# Editing a minibinder against a Panagrolaimus C6 domain-containing protein

Our target was a C6 domain-containing protein from Panagrolaimus, represented by this sequence: MDAFYIIDCTSCTAGQVTFTPMTTPDTEDSVNGGIGVDGNGCSTLTAICPANPNAGLFVFMQFNGGEGGPVDEGGAEIRAVLMCVNGQWTFTQGGITRVITEVNCVIGTPP

We began with this minibinder: MERELERDLRKVERKVDEMVEERLRKREPVDRDEMLTSMFILYRELRMRYVKKYGKSRRIRERIEREVRERERRMYIELKRILAEVKRRQ

Modelled complex:
Amino acid sequence: MDAFYIIDCTSCTAGQVTFTPMTTPDTEDSVNGGIGVDGNGCSTLTAICPANPNAGLFVFMQFNGGEGGPVDEGGAEIRAVLMCVNGQWTFTQGGITRVITEVNCVIGTPP
Amino acid sequence: MERELERDLRKVERKVDEMVEERLRKREPVDRDEMLTSMFILYRELRMRYVKKYGKSRRIRERIEREVRERERRMYIELKRILAEVKRRQ
């Protein structure tokens, strides 16, 4: 169970994820937080939506052009740690693991 | 524009309900953050589409934003209620 399957957990590169910059006033630059290594020697990639300095605005992270990720309803920084699995960056949320190829950061006014 | 927008807002409502119902039908976890961000994305995409299509003046853009935000606010409250109920059943 099995050294060569684990080897695929170090082959991911930062270029496999597009960190989408601000495109409209209700978005902000997404930030590549860098590649790290977890306790098993597998690569990680941290995706960041910066805190919004305007009080009361929420921030949410959007994946892959339309998939909902984490949200901060108080506008604080969001960090999502992606895991390299079989040569692809993945994110696990609520027990569901997805391959991530794009990150976008959206800001909004609380309802 | 107004009848078209009302029809599309109702479609977004149904899609939000369907997102939750599909997870329950498949016996998959219903993640609060995922459902909320997905809802916000749907309303944002609708708003952007209508601003692009009809938003030639600031007044029209502001009307579109106001109407979509009002429905988004109602759905946000409702979705949080639904998510709390789903959590209680589990």
């Amino acid at each position: 169970m099995d050294a060569f399957y684990i080897i695929d957990c170090t082959s991911c590169t930062a270029g496999q994820v597009t960190f989408t910059p601000m495109t409209t006033p209700d978005t902000e630059d997404s930030v590549n937080g860098g590649i790290g290594v977890d306790g098993n020697g597998c690569s990680t990639l941290t995706a960041i939506c910066p805190a919004n300095p305007n009080a009361g605005l929420f921030v949410f992270m959007q994946f892959n052009g339309g998939e909902g990720g984490p949200v901060d309803e108080g506008g604080a920084e969001i960090r999502a740690v992606l895991m390299c699995v079989n040569g692809q960056w993945t994110f696990t949320q609520g027990g569901i693991t997805r391959v991530i190829t794009e990150v976008n950061c959206v800001i909004g006014t609380p309802p | 524009m107004e009848r078209e927008l009302e029809r599309d807002l109702r479609k977004v409502e149904r899609k939000v309900d369907e997102m939750v119902e599909e997870r329950l039908r498949k016996r998959e976890p219903v993640d609060r953050d995922e459902m909320l961000t997905s809802m916000f994305i749907l309303y944002r995409e609708l708003r952007m589409r209508y601003v692009k299509k009809y938003g030639k003046s600031r007044r029209i853009r502001e009307r579109i934003e106001r109407e979509v935000r009002e429905r988004e606010r109602r759905m946000y409250i409702e979705l949080k209620r639904i998510l709390a109920e789903v959590k209680r059943r589990q």

Every structure and binding outcome here was predicted by computer, and none was measured.

## Helix 2 and the target's strands

We start on the binder's second helix, with leucine 36 to alanine. This variant was a far poorer predicted binder than the starting design. Leu36 had only grazed the target's Glu73, yet with alanine there, the binder could not be placed reliably on the target. So faint a contact hardly explains the loss, though the larger side chain may have supported the packing around it.

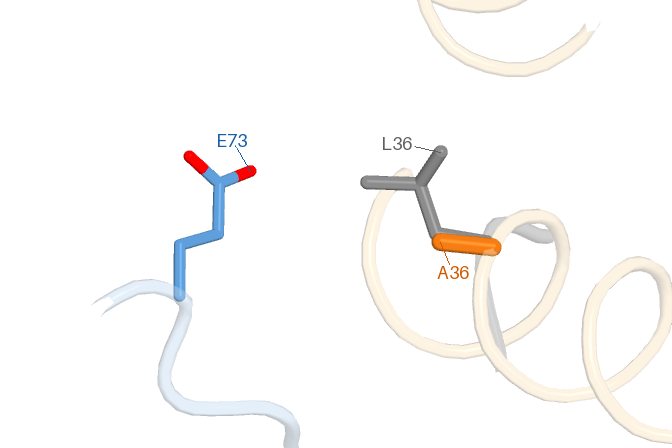
Leucine 36 to alanine near the target's Glu73, with the old side chain in gray, the new one in orange and the target in blue. In every panel, a dashed line is a polar contact in that particular model; some don't hold up in repeat predictions, and the text doesn't count them.

Further along that helix came isoleucine 41 to glutamine, which scored below the starting design. Ile41 had rested against the target's Phe60 and Gln62, and the variant gave no dependable structure of the complex. A polar amide was probably a less suitable partner for the Phe60 ring than a hydrocarbon side chain.

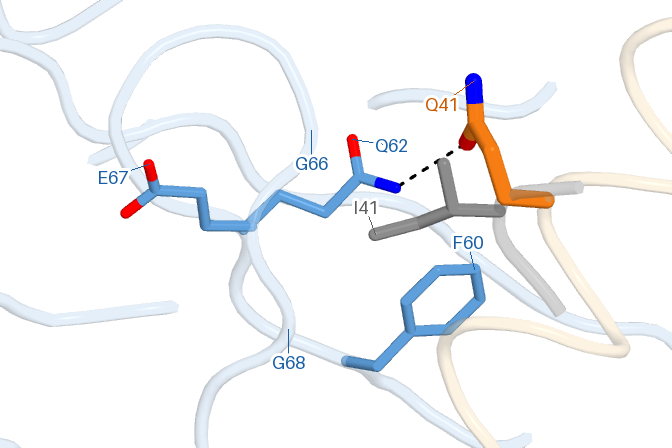
Isoleucine 41 to glutamine, with the target's Phe60, Gln62 and Glu67.

The next variant combined leucine 36 to isoleucine, threonine 37 to serine and, on helix 3, arginine 69 to tryptophan. Together they were predicted to boost binding greatly over the starting design. Ile36 now leaned on the target's Val71. Ser37, like the threonine before it, lay against the target's Phe60 and Gly68 and hydrogen-bonded to the backbone of Gly69, but it no longer touched Val71. Where Arg69 had just brushed the target's Thr109, the broad ring of Trp69 met Leu57, Pro110 and Pro111.

There were apparent costs, too: the binder's Arg73 and Tyr76 let go of the target's Pro111, and its Asp33 came near the like charge of the target's Glu73. Better nonpolar packing plausibly outweighed these, although this variant alone could not divide the credit. All three edits were carried forward in the best design so far.

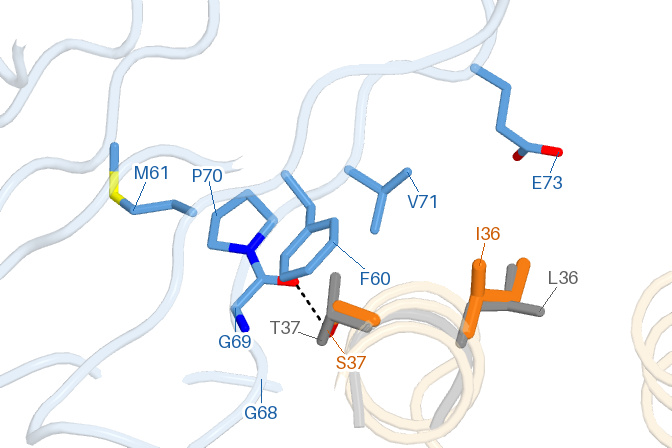
Threonine 37 to serine and leucine 36 to isoleucine, with the target's Phe60, Gly68, Gly69 and Val71.

On that new background, glutamate 45 to arginine scored far below the best design so far. Glu45, on helix 2, had had no lasting partner on the target, whereas Arg45 hydrogen-bonded to the backbone of the target's Gly65. The binder's Ile41 also picked up Gly66, and its Arg73 and Tyr76 returned to Pro111. But look at what went: Ser37 and Ile41 both came off the target's Phe60, and Trp69 came off Leu57. The new contacts seem to have been a poor trade for that packing.

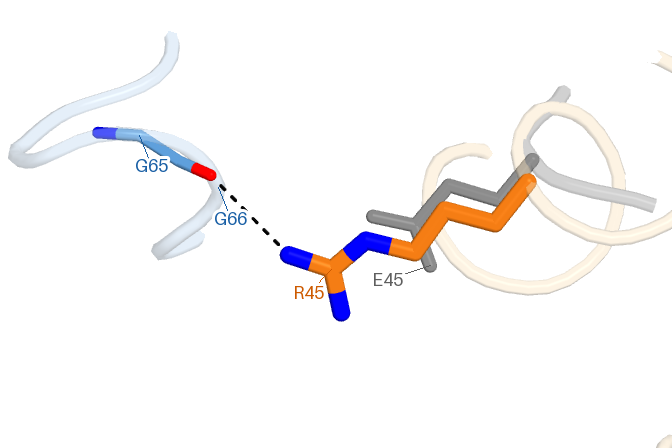
Glutamate 45 to arginine, beside the target's Gly65 and Gly66.

Then came arginine 44 to isoleucine on helix 2, with tyrosine 76 to threonine and lysine 80 to glutamine on helix 3. The set was predicted to diminish binding sharply, and no convincing complex emerged. Arg44 had made a salt bridge to the target's Asp26 and a hydrogen bond to Thr24. Tyr76 had hydrogen-bonded to the target's Glu73, which Lys80 only skimmed. An isoleucine side chain offers neither charge nor hydrogen bonds, which made position 44 a reasonable suspect, but it was never edited alone.

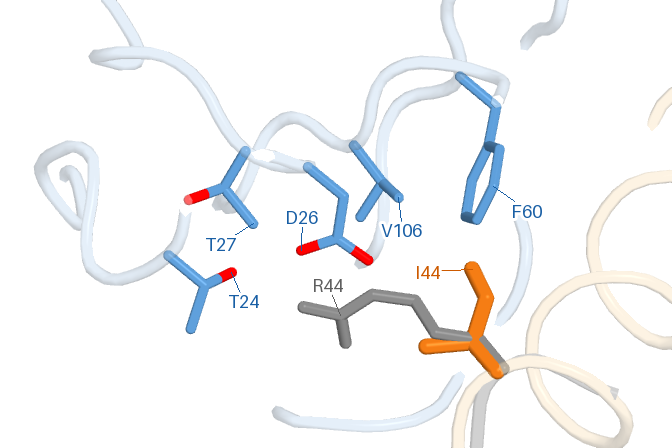
Arginine 44 to isoleucine, with the variant overlaid on the earlier design's pose near the target's Thr24, Asp26 and Val106.

What about serine 37 to phenylalanine? That made a much poorer predicted binder than the best design so far. Ser37 had sat close against the target's Phe60, Gly68 and Gly69, and with phenylalanine the binder's placement became uncertain. Glycines let a helix come right up to the backbone of a strand, and there was probably no room between them for a ring.

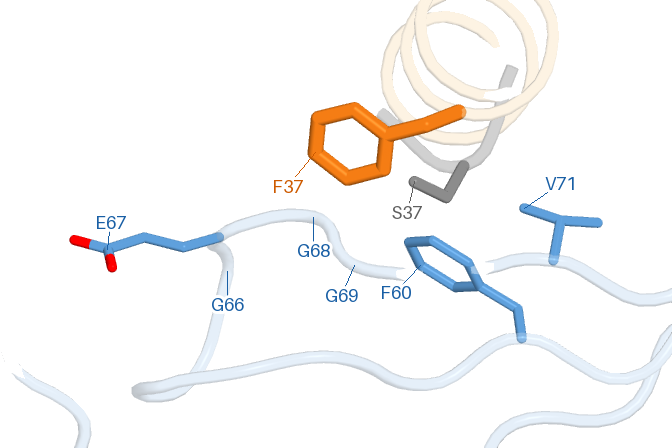
Serine 37 to phenylalanine, with the target's Phe60, Gly68, Gly69 and Val71.

At the same position, serine 37 to threonine restored the starting residue and scored below the best design so far. Thr37 kept serine's contacts and added a hydrogen bond to the backbone of the target's Pro70. Elsewhere the binder gained contacts with the target's Gly66, Phe58 and Pro111, but its Ile41 lost Phe60 and its Trp69 lost Leu57, just as with Arg45. Even one extra methyl group may have nudged the binder off its better seat. Here, then, serine made a contribution of its own.

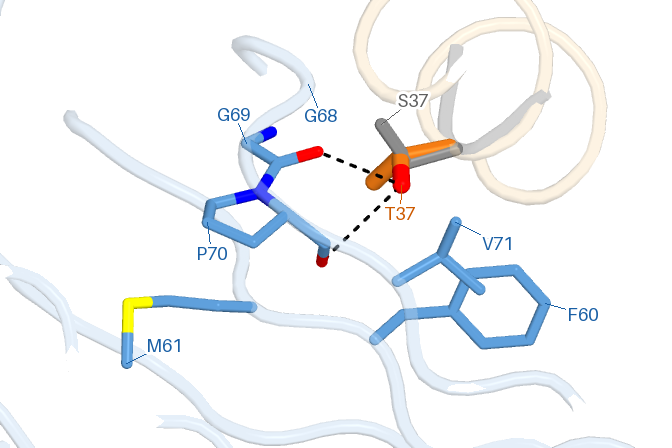
Serine 37 to threonine, with the target's Phe60, Gly68, Gly69 and Pro70.

## Helix 3 and the target's loops

Now take arginine 23 to phenylalanine, proline 29 to serine and tryptophan 69 to methionine. This variant scored far below the best design so far and had no trustworthy bound structure. Arg23, on helix 1, had scarcely reached the target's Ile96. Pro29, in the following loop, had rested on the target's Gly94, and Trp69 had covered Leu57, Pro110 and Pro111. A looser binder loop or the loss of the flat ring could have mattered, but the effects could not be separated.

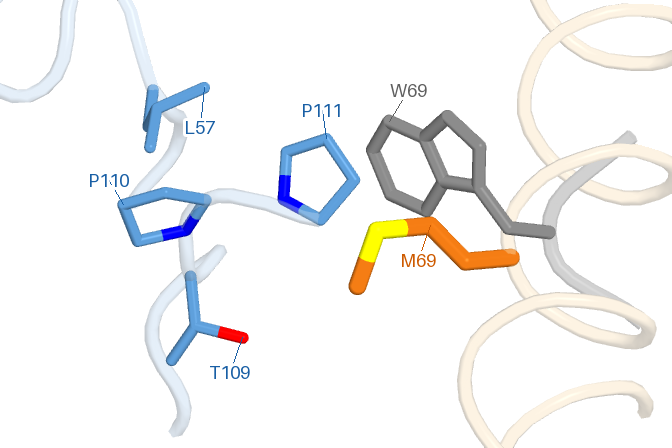
Tryptophan 69 to methionine, with the target's Leu57, Pro110 and Pro111.

Phenylalanine 40 to leucine, isoleucine 41 to glutamate and arginine 73 to isoleucine came together, and were predicted to diminish binding. The binder sat differently on the target. Phe40 had pressed against the target's Phe58 and Phe60, while Leu40 only brushed Leu57 and Phe58. Glu41 found no steady partner in place of Phe60 and Gln62. Meanwhile Ile73, where arginine had made no regular contact, settled on the target's Phe58, Phe60 and Val106. It looked as though helix 3 had taken over the nonpolar patch from helix 2 without fully making up the loss.

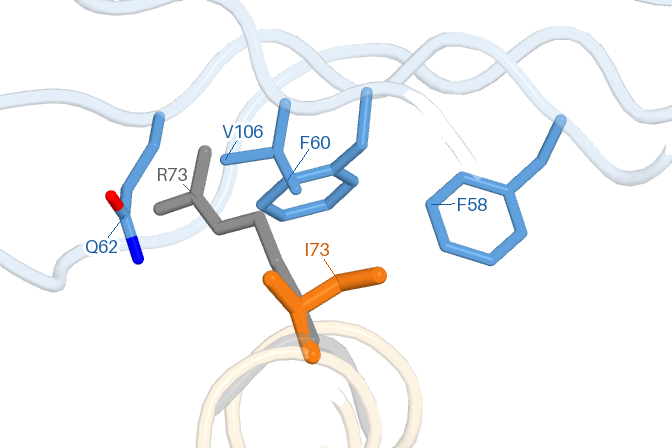
Arginine 73 to isoleucine, with the old binder overlaid on the new pose near the target's Phe58, Phe60 and Val106.

Next, on helix 3, tyrosine 76 to asparagine gave a better predicted binder than the best design so far. Tyr76 had both lain against the target's Glu73 and hydrogen-bonded to it, and Asn76 kept just the hydrogen bond. Notice the other binder residues, though. Lys80 now formed a salt bridge with Glu73, and Asp33 was no longer close to that like charge, although Trp69 gave up the target's Pro110. The shorter side chain may have let the glutamate settle among more favorable charges. Asn76 was carried forward.

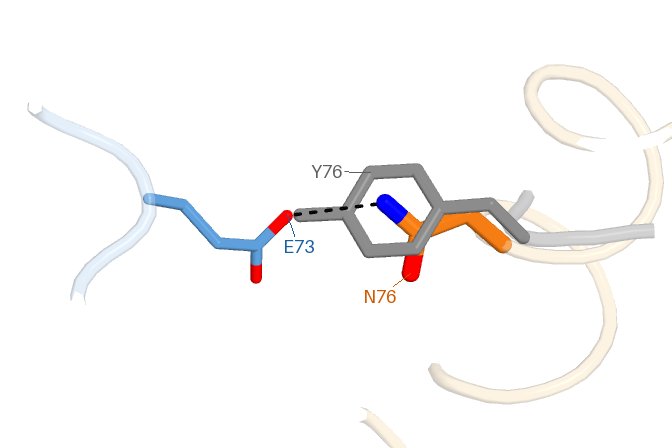
Tyrosine 76 to asparagine, beside the target's Glu73.

From there, a variant combined proline 29 to lysine, glutamate 72 to leucine and asparagine 76 to tyrosine. It scored below the best design so far. Lys29 still touched the target's Gly94, while Leu72 lost the faint contact that Glu72 had made with the target's Phe58. Tyr76 lay against the target's Leu57 and Glu73 and kept the hydrogen bond, and Trp69 gained Thr109 and Pro110. However, the salt bridge from Lys80 to Glu73 disappeared. That fitted the idea that tyrosine obstructed this pairing, although the other edits may have contributed.

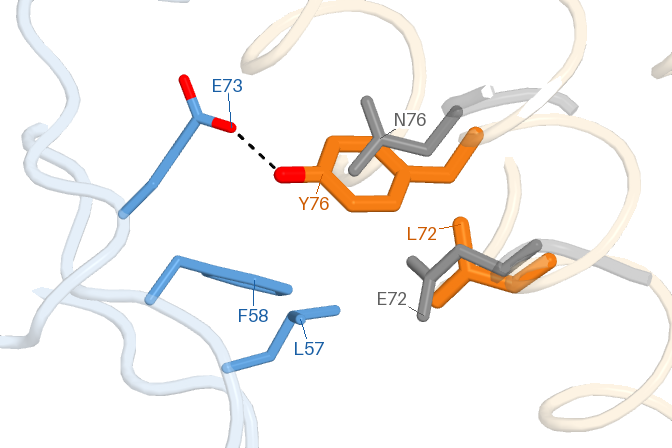
Asparagine 76 to tyrosine and glutamate 72 to leucine, with the target's Leu57, Phe58 and Glu73.

Serine 37 to tyrosine, glutamate 65 to tyrosine and asparagine 76 to tyrosine were together predicted to diminish binding greatly, leaving no reliable complex to inspect. Glu65, on helix 3, had hardly touched the target's Pro111, whereas Ser37 had nestled against the target's strands and Asn76 had hydrogen-bonded to Glu73. We had already seen a ring at position 37 fare badly alone, so crowding there was a likely contributor.

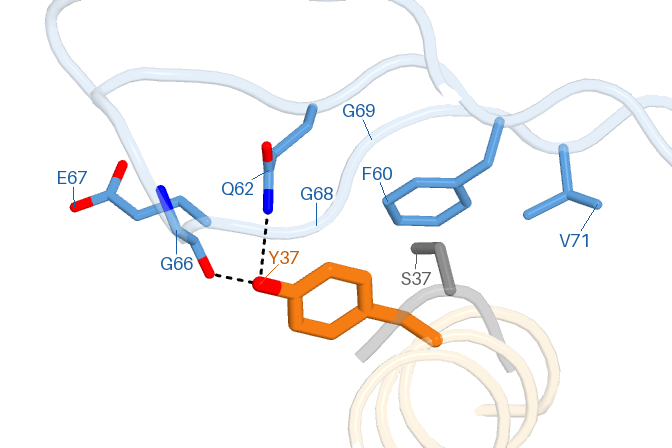
Serine 37 to tyrosine, with the target's Phe60, Gly68, Gly69 and Val71.

## Around the target's Val71 and Phe60

Back on helix 2, isoleucine 36 to leucine scored far below the best design so far. Ile36 had been seated on the target's Val71, but Leu36 only skimmed Val71 and Glu73, and the binder's Ile41 lost a contact with the target's Glu67. These two side chains have exactly the same atoms, so the lesson appeared to be about shape. Isoleucine branches nearer the backbone, which probably put its bulk where Val71 could meet it.

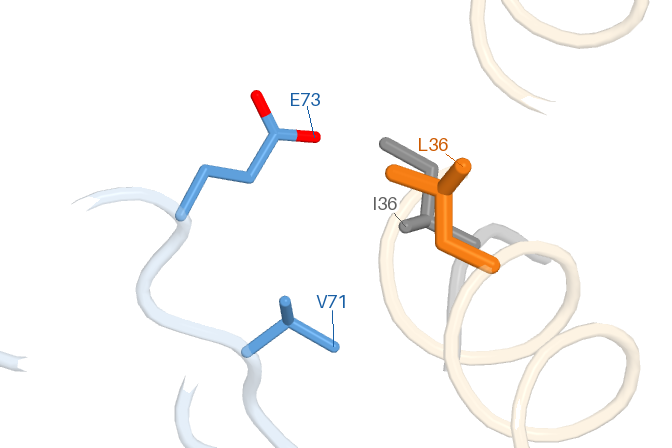
Isoleucine 36 to leucine, with the target's Val71 and Glu73.

One helical turn along, phenylalanine 40 to leucine, this time alone, made a far poorer predicted binder. Phe40 had joined the target's Phe58 and Phe60 in an aromatic cluster, and with leucine no clear binding arrangement was found. Being nonpolar was apparently not enough without the reach and flat face of the ring. The earlier variant containing Leu40 had suffered less, perhaps because Ile73 offered another way onto the target.

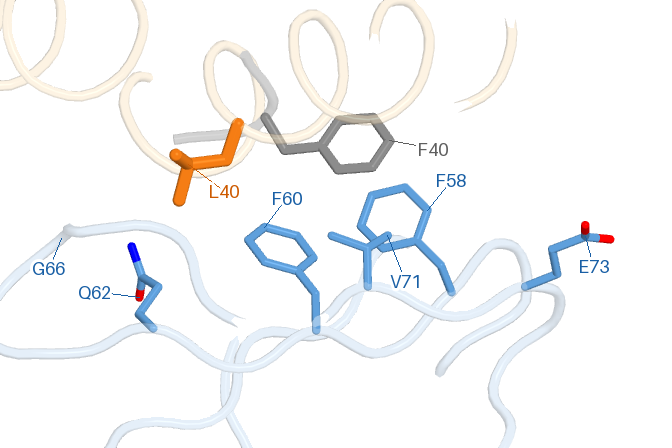
Phenylalanine 40 to leucine, with the target's Phe58, Phe60 and Val71.

Glutamate 34 to alanine, isoleucine 36 to methionine and arginine 73 to glycine were together predicted to diminish binding steeply, and the binder's position was left in doubt. Glu34, on helix 2, had made only glancing contacts with the target's Gly68, Gly69, Gln93 and Arg98, and Arg73 had had no steady partner. Flexible methionine may have failed to reproduce isoleucine's fit on the target's Val71, but glycine could also have destabilized helix 3.

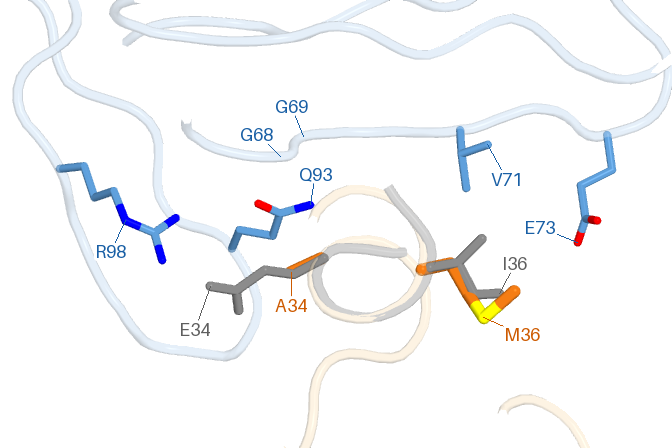
Glutamate 34 to alanine and isoleucine 36 to methionine, overlaid on the earlier design's pose near the target's Val71, Gln93 and Arg98.

Another variant brought arginine 32 to phenylalanine, glutamate 34 to asparagine and isoleucine 36 to glutamate. It scored far below the best design so far, with no credible docked structure. Phenylalanine could not replace the salt bridge from Arg32 to the target's Glu73. Glutamate at 36, for its part, would have put a negative charge beside the target's nonpolar Val71 and near Glu73. Either seemed a likelier cause than the edit to the lightly engaged Glu34, though none was isolated.

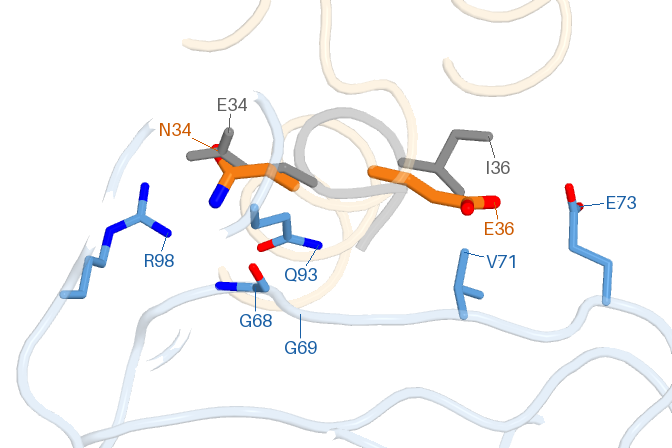
Isoleucine 36 to glutamate and glutamate 34 to asparagine, overlaid on the earlier design's pose near the target's Val71, Glu73 and Arg98.

Then we had glutamate 34 to alanine, isoleucine 36 to alanine and asparagine 76 to aspartate. The result was a much poorer predicted binder, whose contacts could not be read with confidence. Beyond the loss of Glu34's light contacts, alanine at 36 was probably too short to reach the target's Val71, and aspartate at 76 would have faced the target's Glu73 with a like charge in place of a hydrogen bond donor. Again, the share of each edit was unknown.

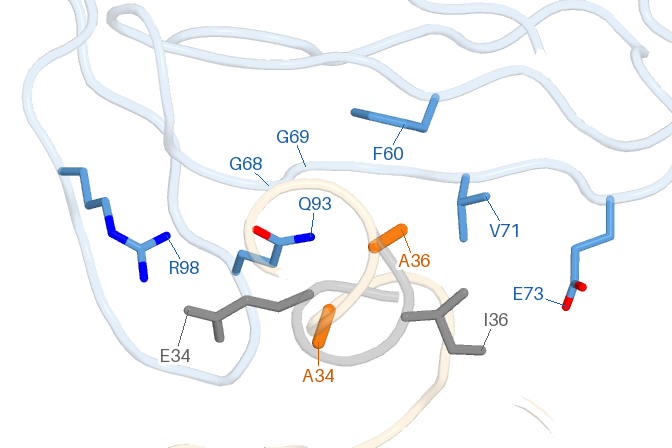
Glutamate 34 to alanine and isoleucine 36 to alanine, overlaid on the earlier design's pose near the target's Gly69, Val71 and Gln93.

## The interface as a whole

The best design overall carried leucine 36 to isoleucine, threonine 37 to serine, arginine 69 to tryptophan and tyrosine 76 to asparagine. It was a far better predicted binder than the starting design, with a confidently modelled interface.

Here is its sequence: MERELERDLRKVERKVDEMVEERLRKREPVDRDEMISSMFILYRELRMRYVKKYGKSRRIRERIEREVWERERRMNIELKRILAEVKRRQ

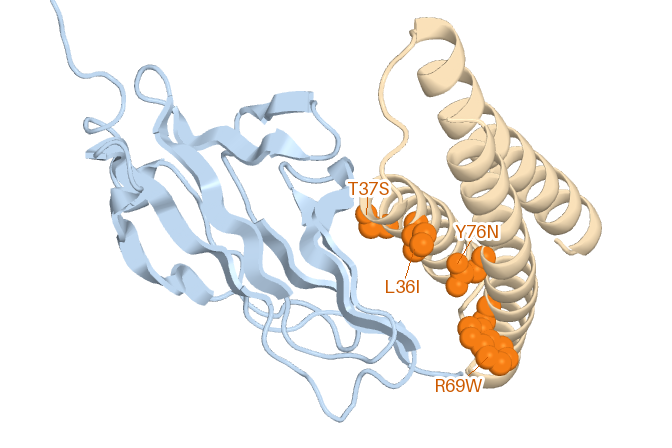
The whole final complex, with the target in pale blue, the binder in pale orange and the side chains that differ from the start as orange spheres.

So what did this target want? The predictions favored a close fit along the binder's helix 2: isoleucine at 36 on the target's Val71, a small serine at 37 against Gly68 and Gly69, an aromatic ring at 40 on Phe58 and Phe60, and a nonpolar side chain at 41 on Phe60.

Around that core, they favored partners for the target's acids, with the binder's Arg44 at Asp26 and its Arg32, Asn76 and Lys80 at Glu73. The best design also set Trp69 on the target's Pro111, Pro29 and Asp31 against Gln93 and Gly94, and Asp33 on Pro70 and Val71, though none of these was edited alone.

The predictions argued against bulk at 37, leucine or alanine at 36, leucine at 40, a polar residue at 41 and arginine at 45. Variants that gained new contacts while Ile41 slipped off the target's Phe60 were consistently poorer predicted binders.